Q: What surface does this minibinder cover on its target, an NTP pyrophosphohydrolase from Micrococcus?

Target: MTATMHPHVEDSTDGLTTTSADRAEEVAARWAQEVWIARARRLAASAERAVLVFPEVASARFAIDGGPAAPTVDIDCTVLSGEDTEAVIETITCKVVADLEQLLDARFATRRINVQVAAEPVVPGIGVVELA

Starting binder: NSLKEKKKEIKSFLLYSAIETFYDQFEIPEKVLKESGLFNEKEIKEYKDKFFEKSKKAFRIIMSFLN

Co-folded model of the target and the binder:
């Protein structure tokens, strides 16, 4: 029954032979994903600092996650109420997001954008003065 | 001063960050591939060419961001 010993080799040779090639592709794919994630996180950190050029922006947090096939963005901002508030919000939620998509060469599959509008601080102690 | 100038400043921040990460991508992938011991010279060239083509696209996007 020596013929039986020979047929068993055929079914595993393709798997074993391609295992090194599969590992090489897996390493390269993991590296590409690591690079994308690092780049996305750096851009998100840059975006949250960049929007602070608006004095109306009291705080900003940007987080980008996922991967190049299905990236996600999470934005939490607090913007002070004022004359330019709506324009500032539009810039953050539309323009900056579009810039991030362009630089990442990907469309966000999921967007969670939360903007709170806060009143401007502080009325003088001796009376209310309209500051505007 | 103006909203237009602040928008330009934001765009400059993002572009600078994108340029920094772009150059890191080129040097790091080749080093990782060589040190893994899993890749022969032909495979390294193939993966390097794939990263290079992807990086050319990113570079074109970065350059279009300036204009």
């Amino acid at each position: 029954m020596t013929a039986t010993m020979h047929p068993h080799v055929e079914d595993s040779t393709d798997g074993l032979t391609t295992t090194s090639a599969d590992r090489a592709e897996e390493v390269a794919a993991r590296w590409a994903q690591e690079v994308w994630i690092a780049r996305a996180r750096r851009l998100a950190a840059s975006a949250e600092r960049a929007v602070l050029v608006f004095p109306e922006v009291a705080s900003a947090r940007f987080a980008i996650d996922g991967g190049p096939a299905a990236p996600t963005v999470d934005i939490d901002c607090t913007v002070l109420s004022g004359e330019d508030t709506e324009a500032v919000i539009e810039t953050i939620t539309c323009k900056v997001v579009a810039d991030l998509e362009q630089l990442l060469d990907a469309r966000f599959a999921t967007r969670r954008i939360n903007v709170q509008v806060a009143a401007e601080p502080v009325v003088p102690g001796i009376g209310v003065v309209e500051l505007a | 001063n103006s909203l237009k100038e602040k928008k330009k400043e934001i765009k400059s921040f993002l572009l600078y960050s994108a340029i920094e990460t772009f150059y890191d991508q080129f040097e790091i992938p080749e080093k990782v591939l060589k040190e893994s011991g899993l890749f022969n010279e032909k495979e390294i060239k193939e993966y390097k060419d794939k990263f290079f083509e992807k990086s050319k696209k990113a570079f074109r996007i970065i350059m279009s961001f300036l204009n």

A: The binder's two helices cover a mostly helical face. It runs from the target's Trp31, past Arg39 and Arg42, to a nonpolar patch at Ala50, Val53 and Phe54, with Asp99 and Leu103 alongside. All structures and binding changes here come from calculation, not experiment.

Q: What does the first step, P29I/L66I in the binder, do?

A: It is predicted to strengthen binding, and becomes the running best. Like the proline, Ile29 rests against target Trp31, while position 66 makes no lasting contact. Removing a helix proline may help, but the two changes are not separated.

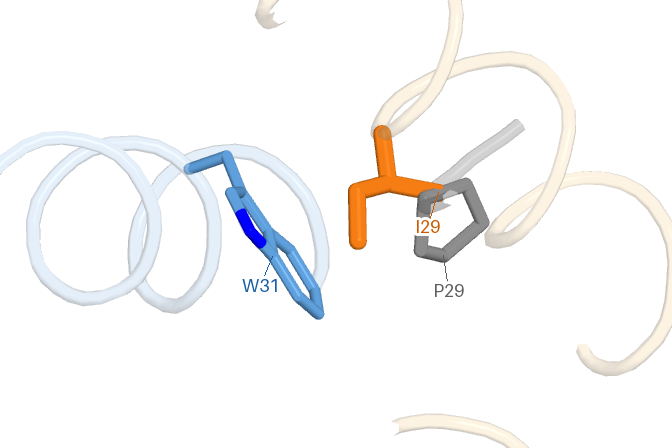
P29I beside target Trp31, with the old side chain gray, the new one orange and target residues blue. Dashes in these pictures mark polar contacts in a single prediction; a bond that most other predictions lack is treated as absent in the text.

Q: And I10L/Y47D?

A: Predicted affinity falls, so neither stays. Ile10 lies against target Ala50 and Phe54, and Tyr47 against target Ala24. The variant has no reliable placement, leaving the cause open.

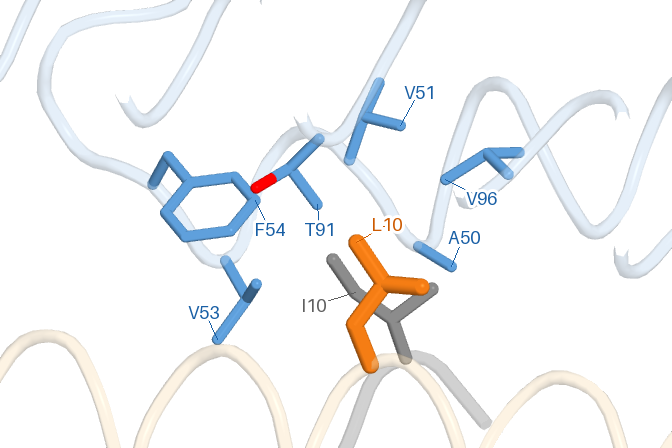
I10L with target Ala50, Val53 and Phe54.

Q: How does K11R/Y47V fare?

A: Predicted binding is about level, and the running best stands. Arg11 forms a salt bridge with target Asp99, which lysine only grazes, and Val47 keeps the contact with target Ala24. The added bridge brings no net gain.

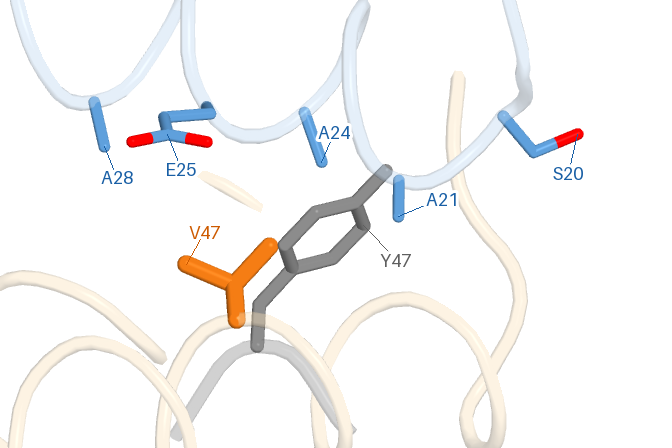
Y47V with target Ala24, Glu25 and Ala28.

Q: What about L14F?

A: The calculation disfavors it, and leucine stays. Leu14 fits against target Ser46, Ala47 and Asp99. With phenylalanine no dependable complex emerges, perhaps because the ring is too bulky for that space.

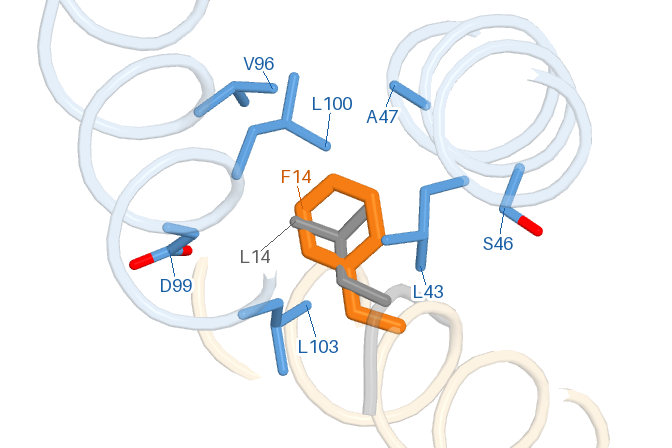
L14F among target Ser46, Ala47 and Asp99.

Q: Next is K6E/A18L.

A: Predicted affinity falls steeply, and both are dropped. Lys6 lies along target Val53 and Phe54, and Ala18 meets target Leu103. The variant's position is uncertain, so the charge reversal, the added bulk or both could be responsible.

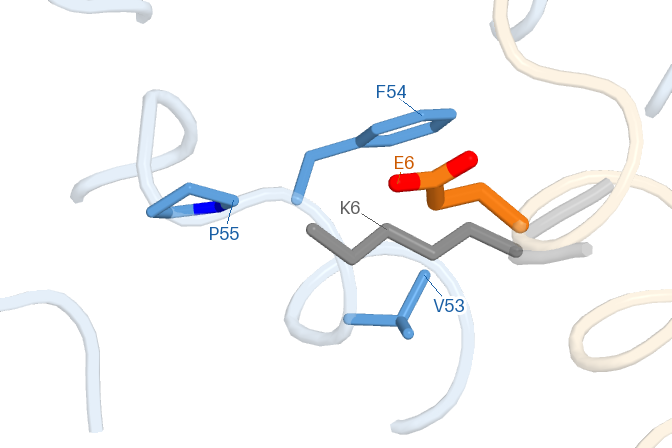
K6E near target Val53, Phe54 and Pro55.

Q: What comes of K7R/S17Q/Y47H?

A: Predicted affinity hardly moves, so nothing carries forward. Arg7 leaves target Thr91 for Lys95 and a salt bridge with Asp99. Gln17 settles against target Ser46, which serine only brushes, but His47 loses target Ala24. Gains and losses may cancel.

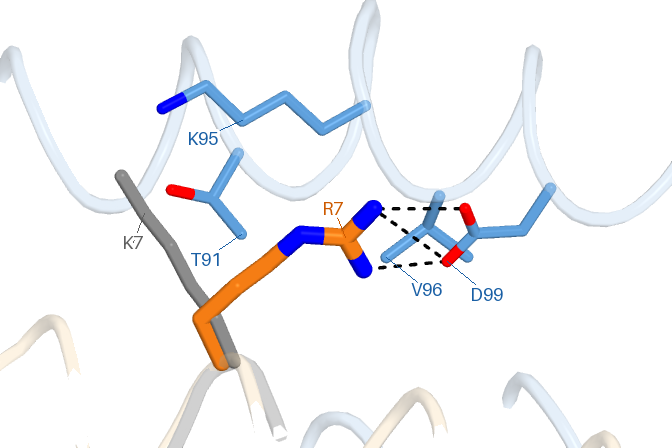
K7R with target Thr91, Lys95 and Asp99.

Q: And F51R?

A: It is predicted to strengthen binding greatly, and joins the running best. Both side chains touch target Trp31, and binder Tyr47 now reaches that ring too. Arginine can lay its positive charge against an aromatic face, which may explain the gain, along with the tyrosine's new contact.

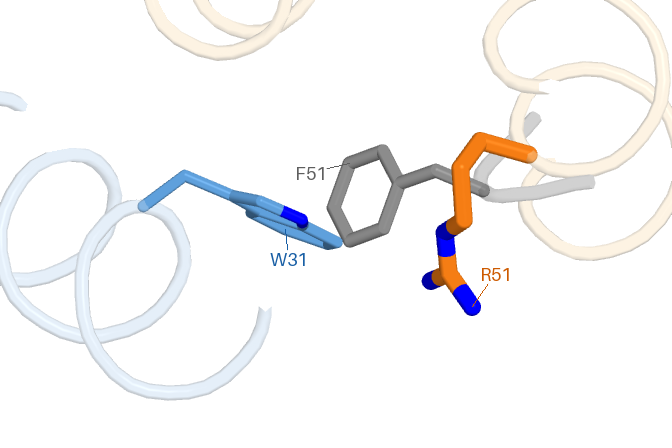
F51R beside target Trp31.

Q: What does Q25E do?

A: Predicted affinity falls, and glutamine stays. Glu25 keeps the contact with target Val35 and adds a salt bridge to Arg39. However, the binder shifts, and its Ile28, Ile29 and Val32 lose target Glu34, Trp31 and Arg30, respectively. That packing seems worth more than the bridge.

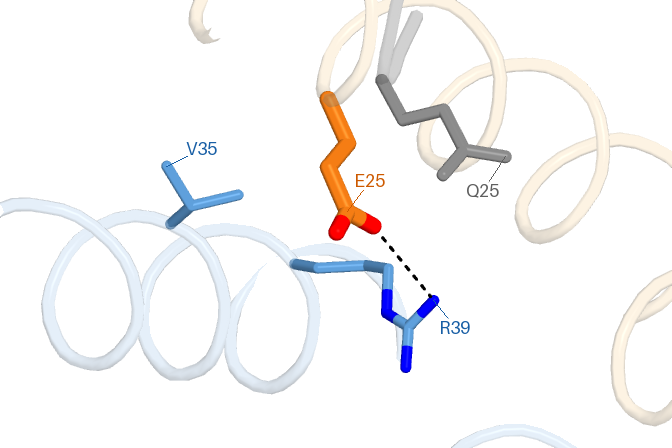
Q25E with target Val35 and Arg39.

Q: How about K7R/F13I?

A: The calculation favors this pair, which is carried forward. Arg7 gives up target Thr91, keeps Lys95 and bridges to Asp99. Ile13 retains target Ala50 but loses Arg49 and a backbone hydrogen bond to Ser46, while binder Leu14 gains contact with target Asp99. Neither change can take sole credit.

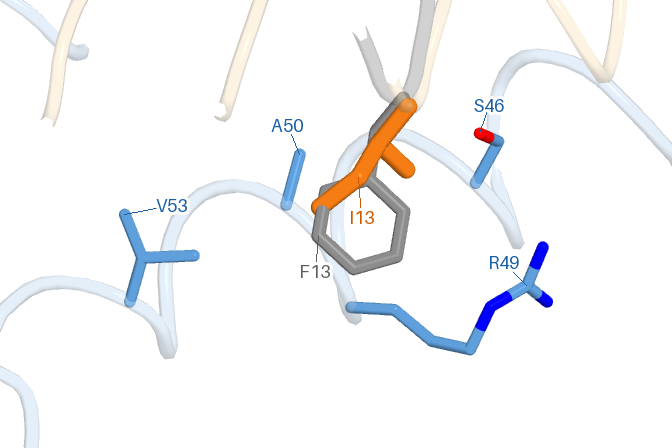
F13I with target Ser46, Arg49 and Ala50.

Q: What happens with I29M?

A: It is predicted to weaken binding, so isoleucine remains. Methionine still touches target Trp31, but binder Tyr47 loses its hydrogen bond to that residue, and binder Lys31 its salt bridge to target Glu34. The stiffer, branched isoleucine may hold this region together better.

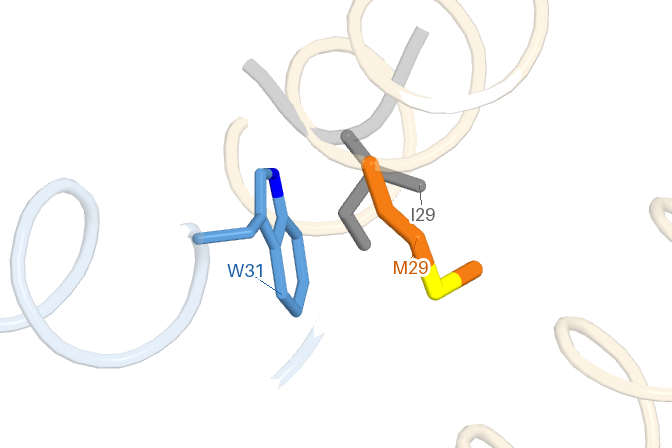
I29M beside target Trp31.

Q: And K6R/Q25R?

A: Predicted affinity drops sharply, and the running best stands. Arg6 keeps lysine's contacts and adds a hydrogen bond to the backbone of target Val53. Arg25 still touches target Val35 but brings positive charge near Arg39, and binder Ile28 and Lys31 lose target Glu34. Repulsion is a plausible cause, though not isolated.

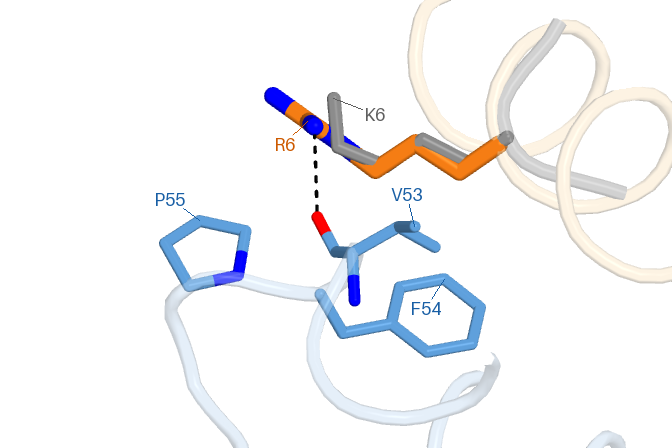
K6R with target Val53, Phe54 and Pro55.

Q: What about S17K/Y47R?

A: The pair is disfavored by the calculation and discarded. Ser17 hydrogen-bonds to the backbone of target Arg42, whereas lysine puts a like charge beside that arginine. Arg47 gives up tyrosine's hydrogen bond and packing with target Trp31, and only skims Ala24. Either loss could matter.

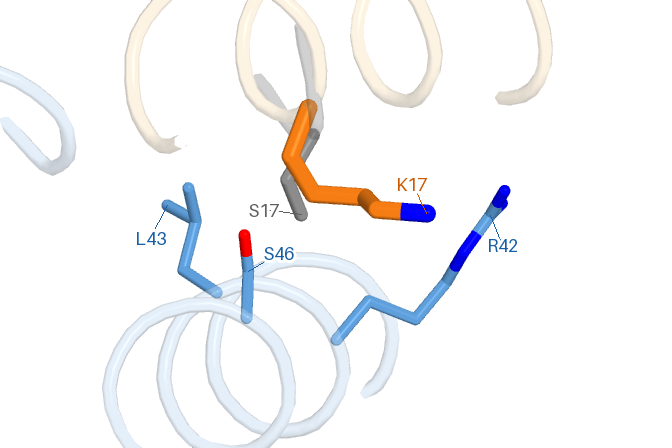
S17K with target Arg42, Leu43 and Ser46.

Q: How does I29A/F65M fare?

A: It is predicted to weaken binding severely, and is set aside. Ala29 still touches target Trp31, but binder Tyr47's hydrogen bond there disappears. Phe65 spans target Asp99, Gln102 and Leu103, while methionine reaches only Gln102. Both changes probably thin the packing.

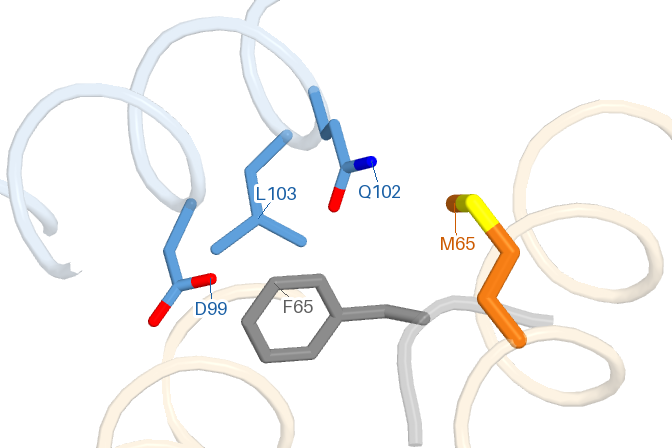
F65M with target Asp99, Gln102 and Leu103.

Q: Next is V32R/E43Y.

A: Predicted affinity falls a long way, so neither is kept. Arg32 retains target Trp31 but loses valine's contact with Arg30. Tyr43 reaches target Ala28, where glutamate has no steady partner, yet the binder's contacts with target Glu34 and Arg23 vanish. Arginine may fit poorly here, though either change could be the cause.

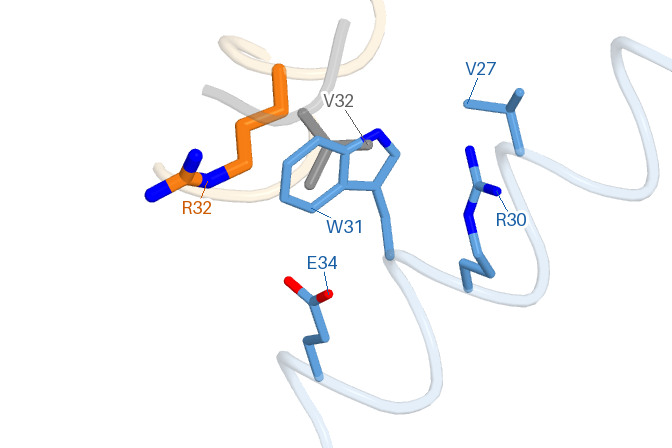
V32R with target Arg30, Trp31 and Glu34.

Q: And F39Q/F65H?

A: The calculation strongly disfavors it, and both phenylalanines stay. Gln39, in the binder's loop, loses target Val27, and His65 holds only target Gln102. Binder Tyr47 also parts from target Trp31. The polar replacements probably cover these partly nonpolar surfaces less well.

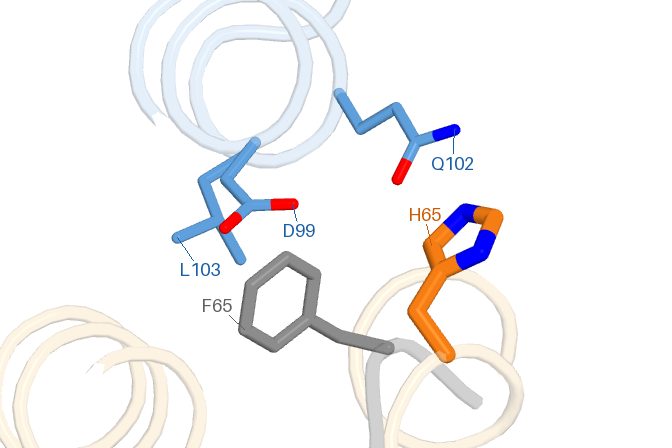
F65H with target Asp99, Gln102 and Leu103.

Q: What does E20D/T21A/A58Q do?

A: Predicted affinity rises, and all three enter the running best. Position 20 only grazes target Arg42 either way. Ala21 keeps target Arg39 but loses Arg42, Gln58 comes to brush target Arg39, and binder Ile61 gains target Asp105. These modest differences do not clearly explain the gain.

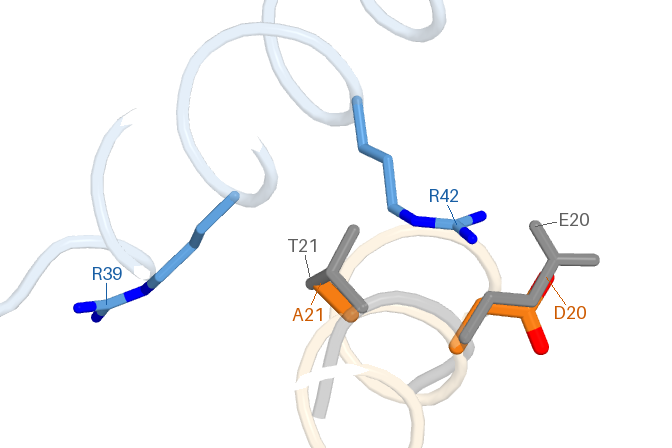
T21A/E20D near target Arg39 and Arg42.

Q: And L14I/D24E?

A: Predicted binding is essentially unchanged, so the running best stands. Ile14 keeps target Ala47 and trades Ser46 and Asp99 for Ala50. Glu24 preserves the salt bridge to target Arg42, while binder Arg7 loses its bridge to target Asp99. The interface appears to tolerate this pair of similar side chains.

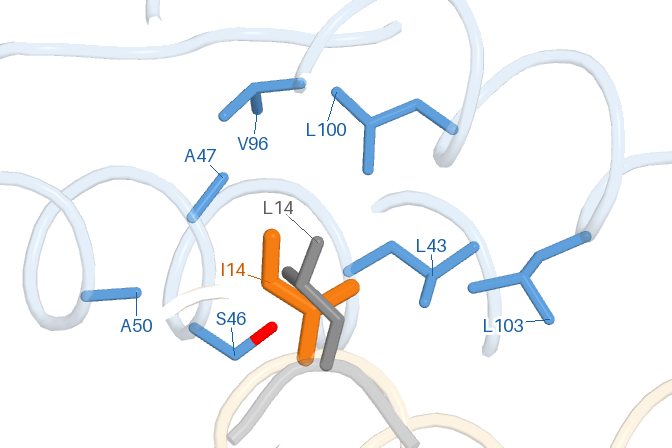
L14I with target Ser46, Ala47 and Ala50.

Q: Which design is best overall?

A: The one combining P29I/L66I, F51R, K7R/F13I and E20D/T21A/A58Q. It is predicted to bind far more strongly than the starting binder, with a confidently modelled interface.

Final binder: NSLKEKRKEIKSILLYSAIDAFYDQFEIIEKVLKESGLFNEKEIKEYKDKRFEKSKKQFRIIMSFIN

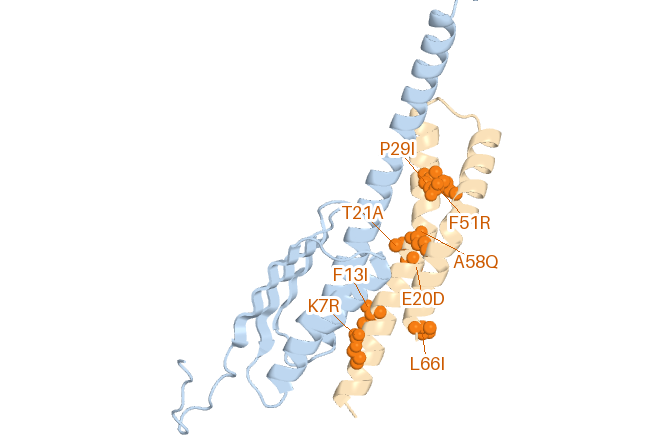
The whole final complex, with the target pale blue, the binder pale orange and side chains that differ from the start as orange spheres.

Q: What does this target want from a binder?

A: The predictions favor surrounding target Trp31 with binder Ile29, Val32, Tyr47 and Arg51, the arginine being the clearest single gain. Further along, they favor aliphatic side chains at binder positions 10, 13 and 14, facing the target's Ala47 to Phe54 stretch. They also favor designs keeping Phe65 over target Asp99, Gln102 and Leu103, though that position is never changed alone.

Among polar positions, the favored design has neutral Gln25 on target Val35 and small Ser17 hydrogen-bonding to target Ser46 and the Arg42 backbone. Binder Arg7, Asp24 and Lys31 pair with target Asp99, Arg42 and Glu34, respectively.

The calculation argues against phenylalanine at binder position 14, methionine at 29 and glutamate at 25. Less certainly, since the evidence comes from paired changes, it argues against positive charge beside target Arg39 or Arg42. A new salt bridge is no guarantee of higher predicted affinity, especially when nearby packing is lost.